# A nanobody on the strands of a Caldisphaera GOLD domain

The binder covered a surface made largely of β-strands on a GOLD domain-containing protein from Caldisphaera sp. There, aromatic side chains lay among glycines and small polar residues, with lysines nearby. All structures and outcomes below were computed, not measured in an assay.

Target: MGGIYYYFSNQFHKVTLFSSKVIVNWPLNYGDVLLINFTIPNSSKYAYVTGSYISSNNVICNILNQNQYELLIKNFTEFVKSKDYVWSSGNSKGFGLFVKLPPGKYYIIFYNNNTNTQDELSVLNDITLYYK

Starting nanobody: QVQLVESGGGLVQAGGSLRLSCAASGFTFSSNDFHWYRQAPGKEREWVAAITSRKGSTHYADSVKGRFTISRDNAKNTVYLQMNSLKPEDTAVYYCNVLIPGDSPDEGQYWGQGTQVTVSS

Predicted structure:
């Protein structure tokens, strides 16, 4: 049995979460949220989310875990005041993200925290989960 | 090895202009979107501008729109940030950034060392 060499692909599993071909013309009123969810398997040794976007108006992008997401859906105003998130872009018209994450359930959200304005969100680089 | 090297920063009076350069190597330049960020002392890093690979479309933060222009030269593997009508609040270290998903744990996001811009009143 000795001497057989296995080639393990050291490739990440790749999951497109939000495609770069999508332009979302979204009137993000206070309380409205664009939401994408994903799960990183418990067997994963390494995982990250990467991608980039621009928006016609300032938006906030957050990554949330399950508990933080539960606060969001229970009380949006309290969620915003909490500043409780795994990651945040801050308030910006664009951002590139690269976020390492442990196994678990996560949510990527976009929202406008200022006024009821129409936003056009464009994904420049696919927002993508890589894990292995 | 991916490298981004910013240059062109310096001291300038308010109302003046500077052109920043970001020289890129170690990857296929023409296939990637580029971003400029800046970080002032005691503040979080702020997104400034982006330029796409395909159509070269450009995008800007409100604070710089109309004053800054991002451009790229695929033949020189260089991204530029032309900064006109500079204000003291533009004082920051400016960083070039690219996101390149890769097949190794250390790949994904690359920054230059930054170049200091100081605008005196």
């Amino acid at each position: 049995m000795g001497g057989i060499y296995y080639y393990f692909s050291n490739q990440f599993h790749k999951v497109t979460l939000f495609s770069s071909k999508v332009i979302v013309n979204w009137p993000l009123n206070y309380g409205d949220v664009l939401l994408i969810n994903f799960t990183i398997p418990n067997s994963s040794k390494y995982a990250y989310v990467t991608g980039s976007y621009i928006s016609s108006n300032n938006v906030i992008c957050n990554i949330l875990n399950q508990n933080q997401y539960e606060l969001l859906i229970k009380n949006f105003t309290e969620f915003v005041k909490s500043k409780d998130y795994v990651w945040s872009s801050g308030n910006s018209k664009g951002f590139g993200l690269f976020v390492k994450l442990p196994p678990g359930k996560y949510y990527i959200i976009f929202y406008n925290n200022n006024t009821n304005t129409q936003d056009e969100l464009s994904v420049l680089n696919d927002i993508t989960l890589y894990y292995k | 090895q991916v490298q981004l090297v910013e240059s062109g920063g310096g001291l300038v009076q308010a109302g003046g202009s500077l052109r920043l350069s970001c020289a890129a190597s170690g990857f296929t330049f023409s296939s990637n979107d580029f971003h400029w960020y800046r970080q002032a002392p005691g503040k979080e890093r702020e997104w400034v501008a982006a330029i796409t690979s395909r159509k070269g479309s450009t995008h800007y933060a409100d604070s710089v729109k109309g004053r800054f222009t991002i451009s790229r030269d695929n033949a020189k593997n260089t991204v530029y940030l032309q900064m006109n009508s500079l204000k003291p609040e533009d004082t920051a270290v400016y960083y070039c950034n690219v996101l390149i998903p890769g097949d190794s744990p250390d790949e994904g996001q690359y920054w230059g060392q930054g170049t200091q811009v100081t605008v005196s009143s």

Numbering is sequential along each chain, not by an antibody scheme. The binder's framework residues Tyr37 and Trp47 lay against target Phe95, its Asp62 formed a salt bridge with target Lys93, and its CDR3 reached toward target Phe98 and Tyr130. Each mutant was made from and compared with the reference, the best design so far, initially the starting nanobody.

## 1. H59L and L99Y

Binder His59 (CDR2) had rested on target Ile54, and Leu99 (CDR3) on target Gly51 and Gly96. These mutations greatly loosened the predicted grip and were discarded. No reliable complex emerged. Tyrosine may have been too bulky so near the target backbone, though either mutation could have been responsible.

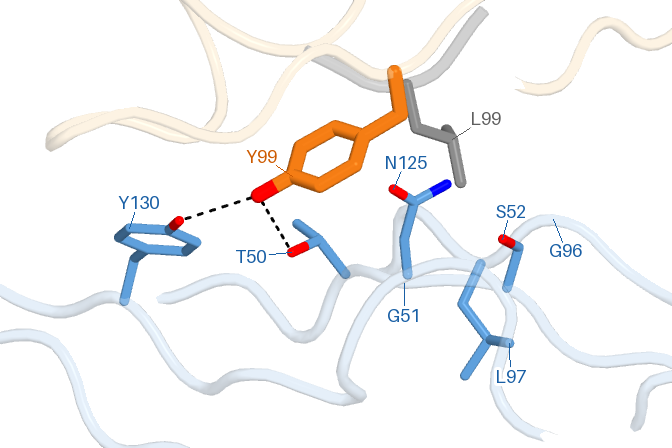
L99Y near target Gly51 and Gly96, with the old side chain gray, the new one orange and target residues blue. Dashes in these pictures mark polar contacts in a single prediction; only those that persist from model to model count as bonds in the text.

## 2. G102A

Binder Gly102 (CDR3) had only grazed target Phe12 and Tyr48. The computed binding verdict was steady, and the reference stood. Alanine met target Tyr130, but binder Pro101 lost its contact with that ring. With other CDR3 contacts also shifting, gains and losses apparently cancelled.

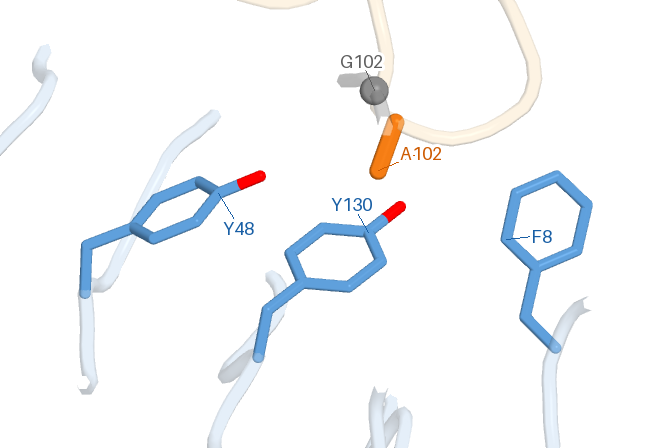
G102A beside target Phe8, Tyr48 and Tyr130.

## 3. E107F

Binder Glu107 (CDR3) had brushed target Tyr48 and Phe98. Mutant E107F showed greatly enhanced predicted binding and became the reference. The new ring nestled against target Phe12, Tyr48, Thr50, Phe98 and Tyr130. This aromatic cluster probably suited a flat, nonpolar side chain better than a carboxylate, which is costly to strip of water. The binder's Gly102 backbone also gained a hydrogen bond to target Tyr130, and its Asp103 a salt bridge to target Lys14.

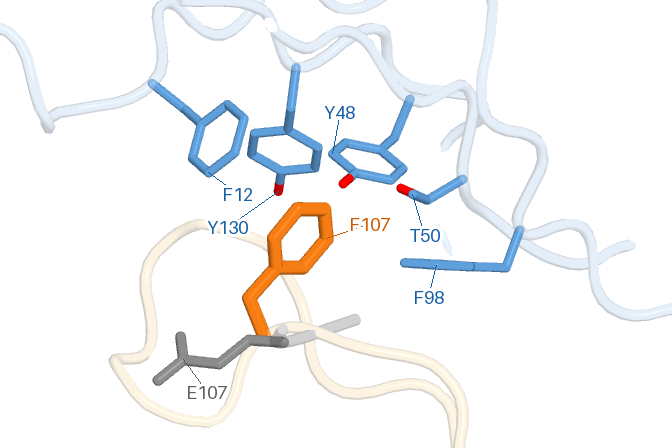
E107F among target Phe12, Tyr48, Thr50, Phe98 and Tyr130.

## 4. A50L and F107V

Binder Ala50 (CDR2) had scarcely reached target Leu124, while Phe107 occupied the aromatic cluster. Modelling the pair suggested poorer binding, so neither was kept. Leu50 settled against target Leu124, but Val107 retained only target Tyr48 and Phe98, and the binder's bonds to target Tyr130 and Lys14 disappeared. Losing the ring plausibly outweighed any gain.

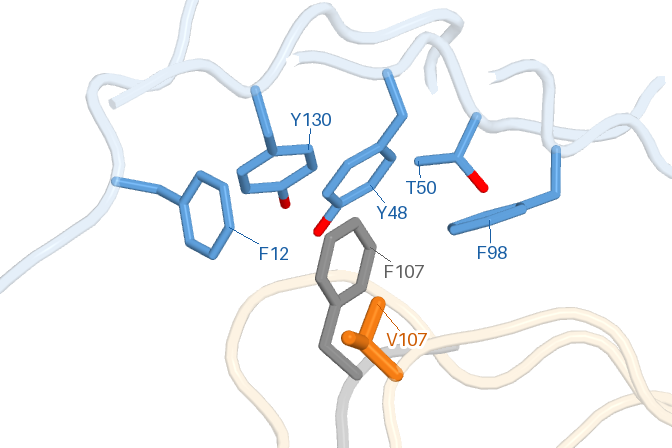
F107V with target Phe12, Tyr48, Thr50, Phe98 and Tyr130.

## 5. L99R and F107W

Binder Leu99 had contacted target Gly51 and Phe98, beside the cluster holding Phe107. The prediction was that binding deteriorated sharply, and the reference remained. The complex could not be modelled with confidence. A buried arginine charge or an oversized indole could each have been at fault.

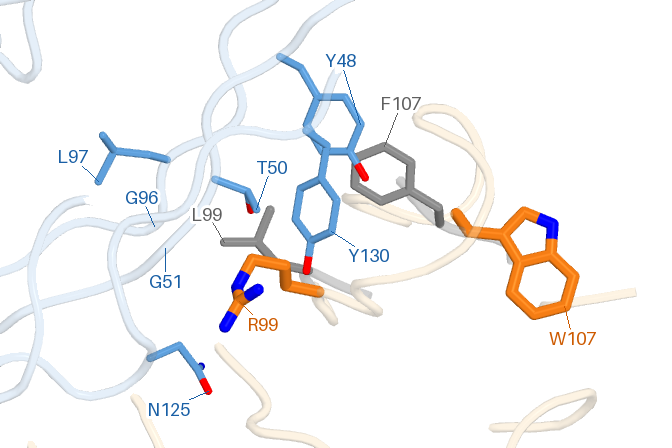
L99R and F107W near target Tyr48, Thr50, Gly51, Gly96 and Tyr130.

## 6. D103N and G108S

In CDR3, binder Asp103 had paired with target Lys14, and Gly108 had skimmed target Phe98. With both mutations in place, predicted binding fell steeply, and they were dropped. Neither new residue made more than glancing contact. The salt bridge vanished, as did the packing of binder Leu99 on target Phe98 and binder Phe107 on target Phe12. The lost charge or a loop reshaped by replacing glycine might have been the cause.

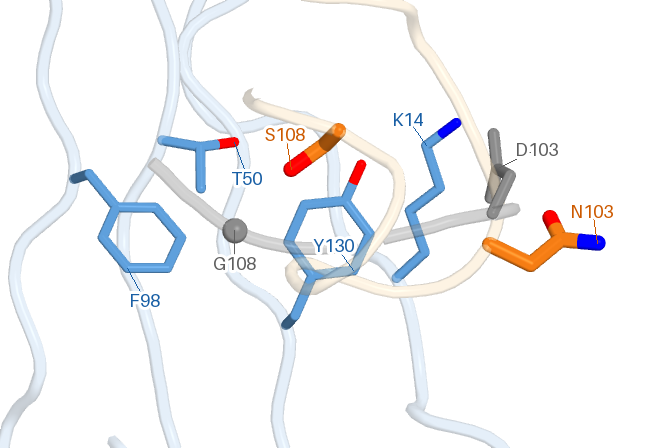
D103N and G108S near target Lys14, Thr50, Phe98 and Tyr130.

## 7. A50M and D103Y

Binder Ala50 had lain just within reach of target Leu124, and Asp103 had bridged to target Lys14. The modelled grip was much loosened by this pair, leaving the reference unchanged. Met50 contacted target Leu124, and the Tyr103 backbone hydrogen-bonded to target Tyr7. However, binder Phe107 slipped off target Thr50 and Tyr130, suggesting that CDR3 had been drawn out of position.

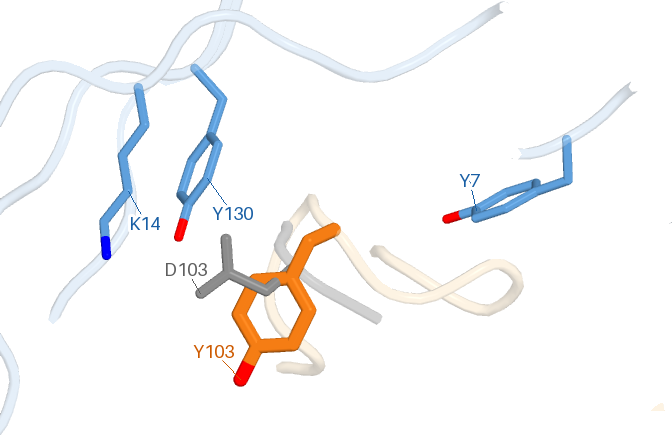
D103Y near target Tyr7, Lys14 and Tyr130.

## 8. L99I and D103N

Binder Leu99 had sat against target Gly51 and Phe98, with Asp103 paired to target Lys14. The computed verdict was improved binding, and this mutant became the reference. Ile99 lay along target Gly96, Leu97 and Phe98, while Asn103 had no lasting contact. The branched isoleucine may have fitted that strand better, although it was not tested alone. The salt bridge was evidently dispensable here, which shifted suspicion in mutant 6 toward G108S.

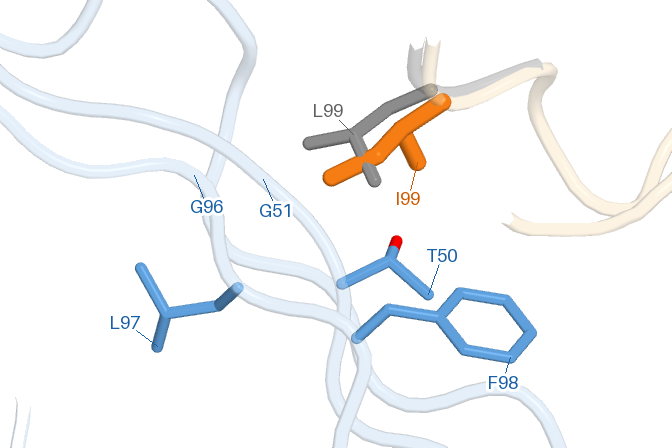
L99I with target Gly51, Gly96, Leu97 and Phe98.

## 9. G102S and F107N

The binder's Gly102 backbone had hydrogen-bonded to target Tyr130, and Phe107 had filled the aromatic cluster. This mutant's predicted binding was severely diminished, and it was set aside. Both new residues hydrogen-bonded to target Tyr48, and Ser102 touched target Tyr130. The ring's packing was gone, however, and binder Ile99 left target Phe98. Polar bonds seemed a poor substitute for buried nonpolar surface.

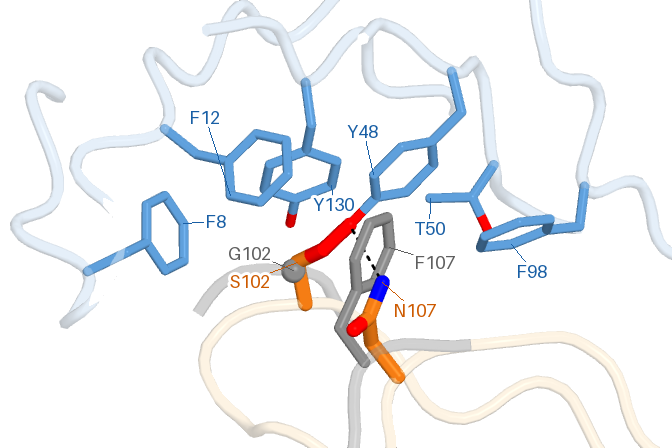
G102S and F107N near target Phe12, Tyr48, Phe98 and Tyr130.

## 10. P105A and Q109Y

In CDR3, binder Pro105 had lacked any persistent contact, while Gln109 rested on target Phe98. Computation suggested poorer binding, so the reference was retained. Ala105 remained unengaged, Tyr109 still met target Phe98, and binder Asp33 lost a hydrogen bond to target Asn125. These small changes offered no clear explanation, though removing proline may have made the loop floppier.

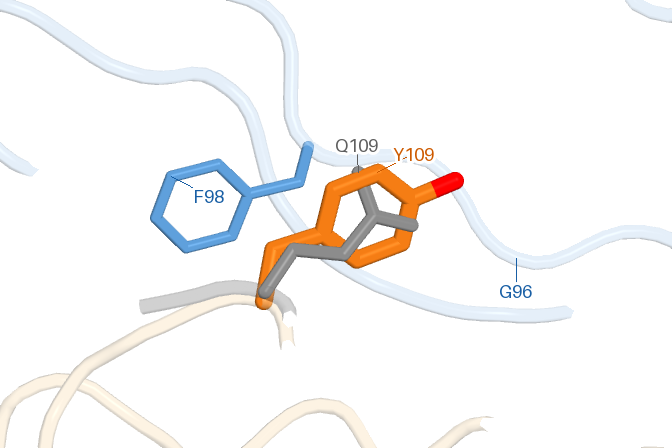
Q109Y beside target Gly96 and Phe98.

## 11. I99T and G102Y

Binder Ile99 had followed target Gly96 through Phe98, and the Gly102 backbone had bonded to target Tyr130. In the prediction, binding deteriorated greatly, and neither mutation was carried forward. Thr99, smaller and more polar, hardly reached the strand. Tyr102 contacted target Ser9, Phe12 and Tyr130 and bonded to the Phe12 backbone, but binder Phe107 lost target Tyr130. The added ring may have competed with the existing one.

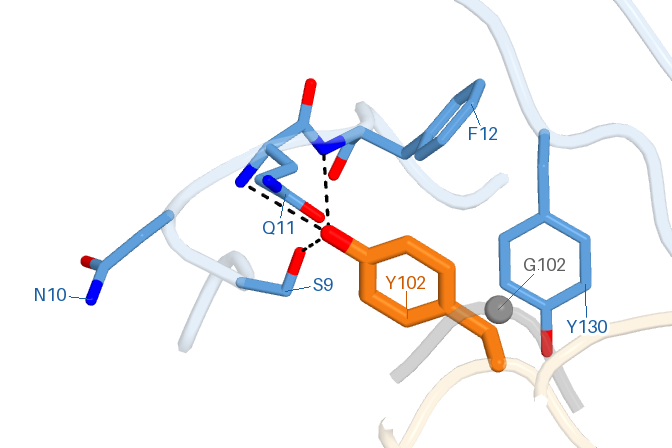
G102Y near target Ser9, Phe12 and Tyr130.

## 12. S53A

Binder Ser53 (CDR2) had made no sustained contact with the target. With S53A in place, predicted binding stayed level, and the reference was kept. Alanine made no lasting contact either, so the hydroxyl probably contributed little.

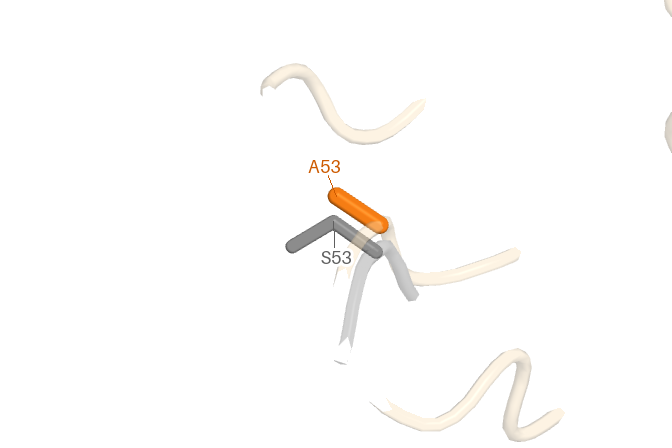
S53A, with no target residue near enough to be drawn.

## 13. I99V and G108E

Binder Ile99 had lined target Gly96, Leu97 and Phe98, the last of which Gly108 lightly touched. The expected grip was greatly loosened, and both mutations were discarded. No dependable binding geometry was found. Valine may have underfilled the site, but this was also another steep decline involving Gly108, whose backbone freedom the loop may have needed.

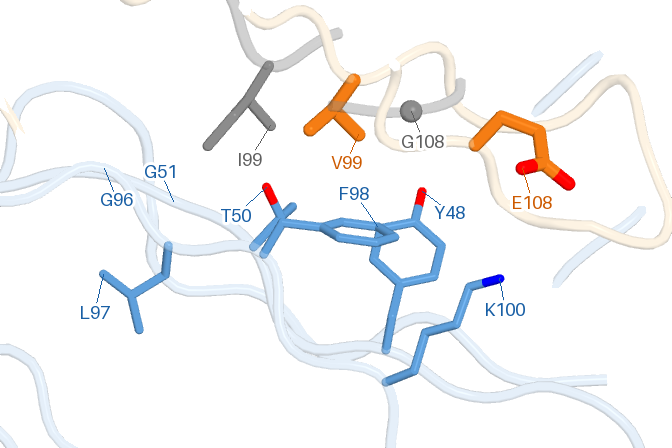
I99V and G108E near target Tyr48, Thr50, Gly96, Leu97 and Phe98.

## 14. D33E and P101D

Binder Asp33 (CDR1) had hydrogen-bonded to target Asn125, and Pro101 (CDR3) had grazed target Tyr130. The verdict on predicted binding was an improvement, making this the reference. The longer Glu33 bonded to target Ser52 instead, while Asp101 remained at the fringe of target Tyr130. A better-placed hydrogen bond or a more relaxed CDR3 could have helped, but the two mutations were not separated.

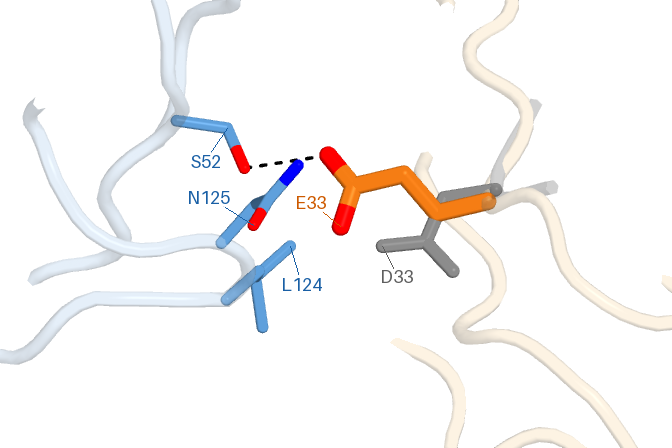
D33E near target Ser52, Leu124 and Asn125.

## 15. F107V

Binder Phe107 had spanned target Phe12, Tyr48, Thr50, Phe98 and Tyr130. Mutant F107V had greatly diminished predicted binding and was not kept. Valine reached only target Tyr48 and Phe98, and binder Gly102 lost its bond to target Tyr130. New contacts from binder Asp101 to target Tyr48, Thr50 and Asn125 did not compensate. Made alone, this mutation indicated that hydrophobicity was insufficient without the ring's breadth.

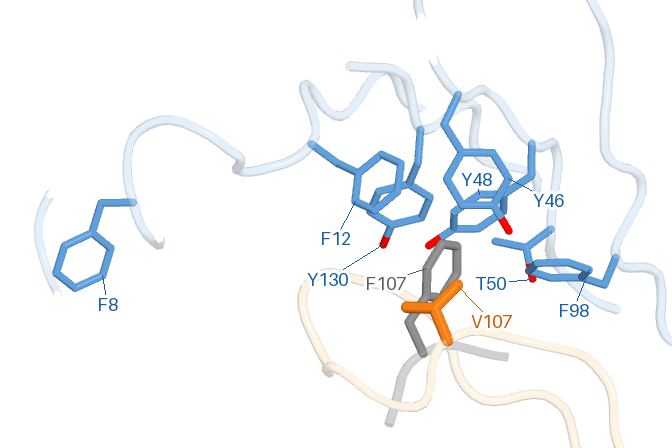
F107V among target Phe12, Tyr48, Thr50, Phe98 and Tyr130.

## What the target asked of a binder

Mutant 14 was the best design overall, carrying D33E, L99I, P101D, D103N and E107F. Its interface was modelled with confidence, and its predicted binding far exceeded that of the starting nanobody.

Final nanobody: QVQLVESGGGLVQAGGSLRLSCAASGFTFSSNEFHWYRQAPGKEREWVAAITSRKGSTHYADSVKGRFTISRDNAKNTVYLQMNSLKPEDTAVYYCNVIIDGNSPDFGQYWGQGTQVTVSS

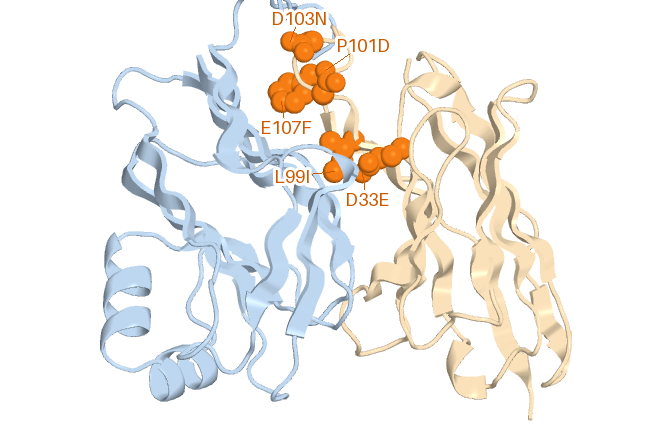
The final complex, with the target pale blue, the binder pale orange and the side chains that differ from the start as orange spheres.

Above all, the predictions favored phenylalanine at binder position 107, set into the target's aromatic cluster. They also favored a medium-sized aliphatic residue at 99, with isoleucine lying along target Gly96 through Phe98. Glu33, bonded to target Ser52, was favored together with Asp101. Binder Tyr37, Trp47 and Asp62 held the region from target Lys93 to Gly96 in both the starting and final designs, but were never varied.

The predictions argued against small or polar residues at binder position 107. Less certainly, since the evidence came from double mutants, they disfavored aromatic, charged or smaller residues at 99, bulkier ones at 50, and replacing Gly108. Gly102 tolerated alanine in the starting design, but serine and tyrosine appeared only in poorer mutants. Extra contacts elsewhere were not favored when they came at the expense of CDR3's seat on the aromatic cluster.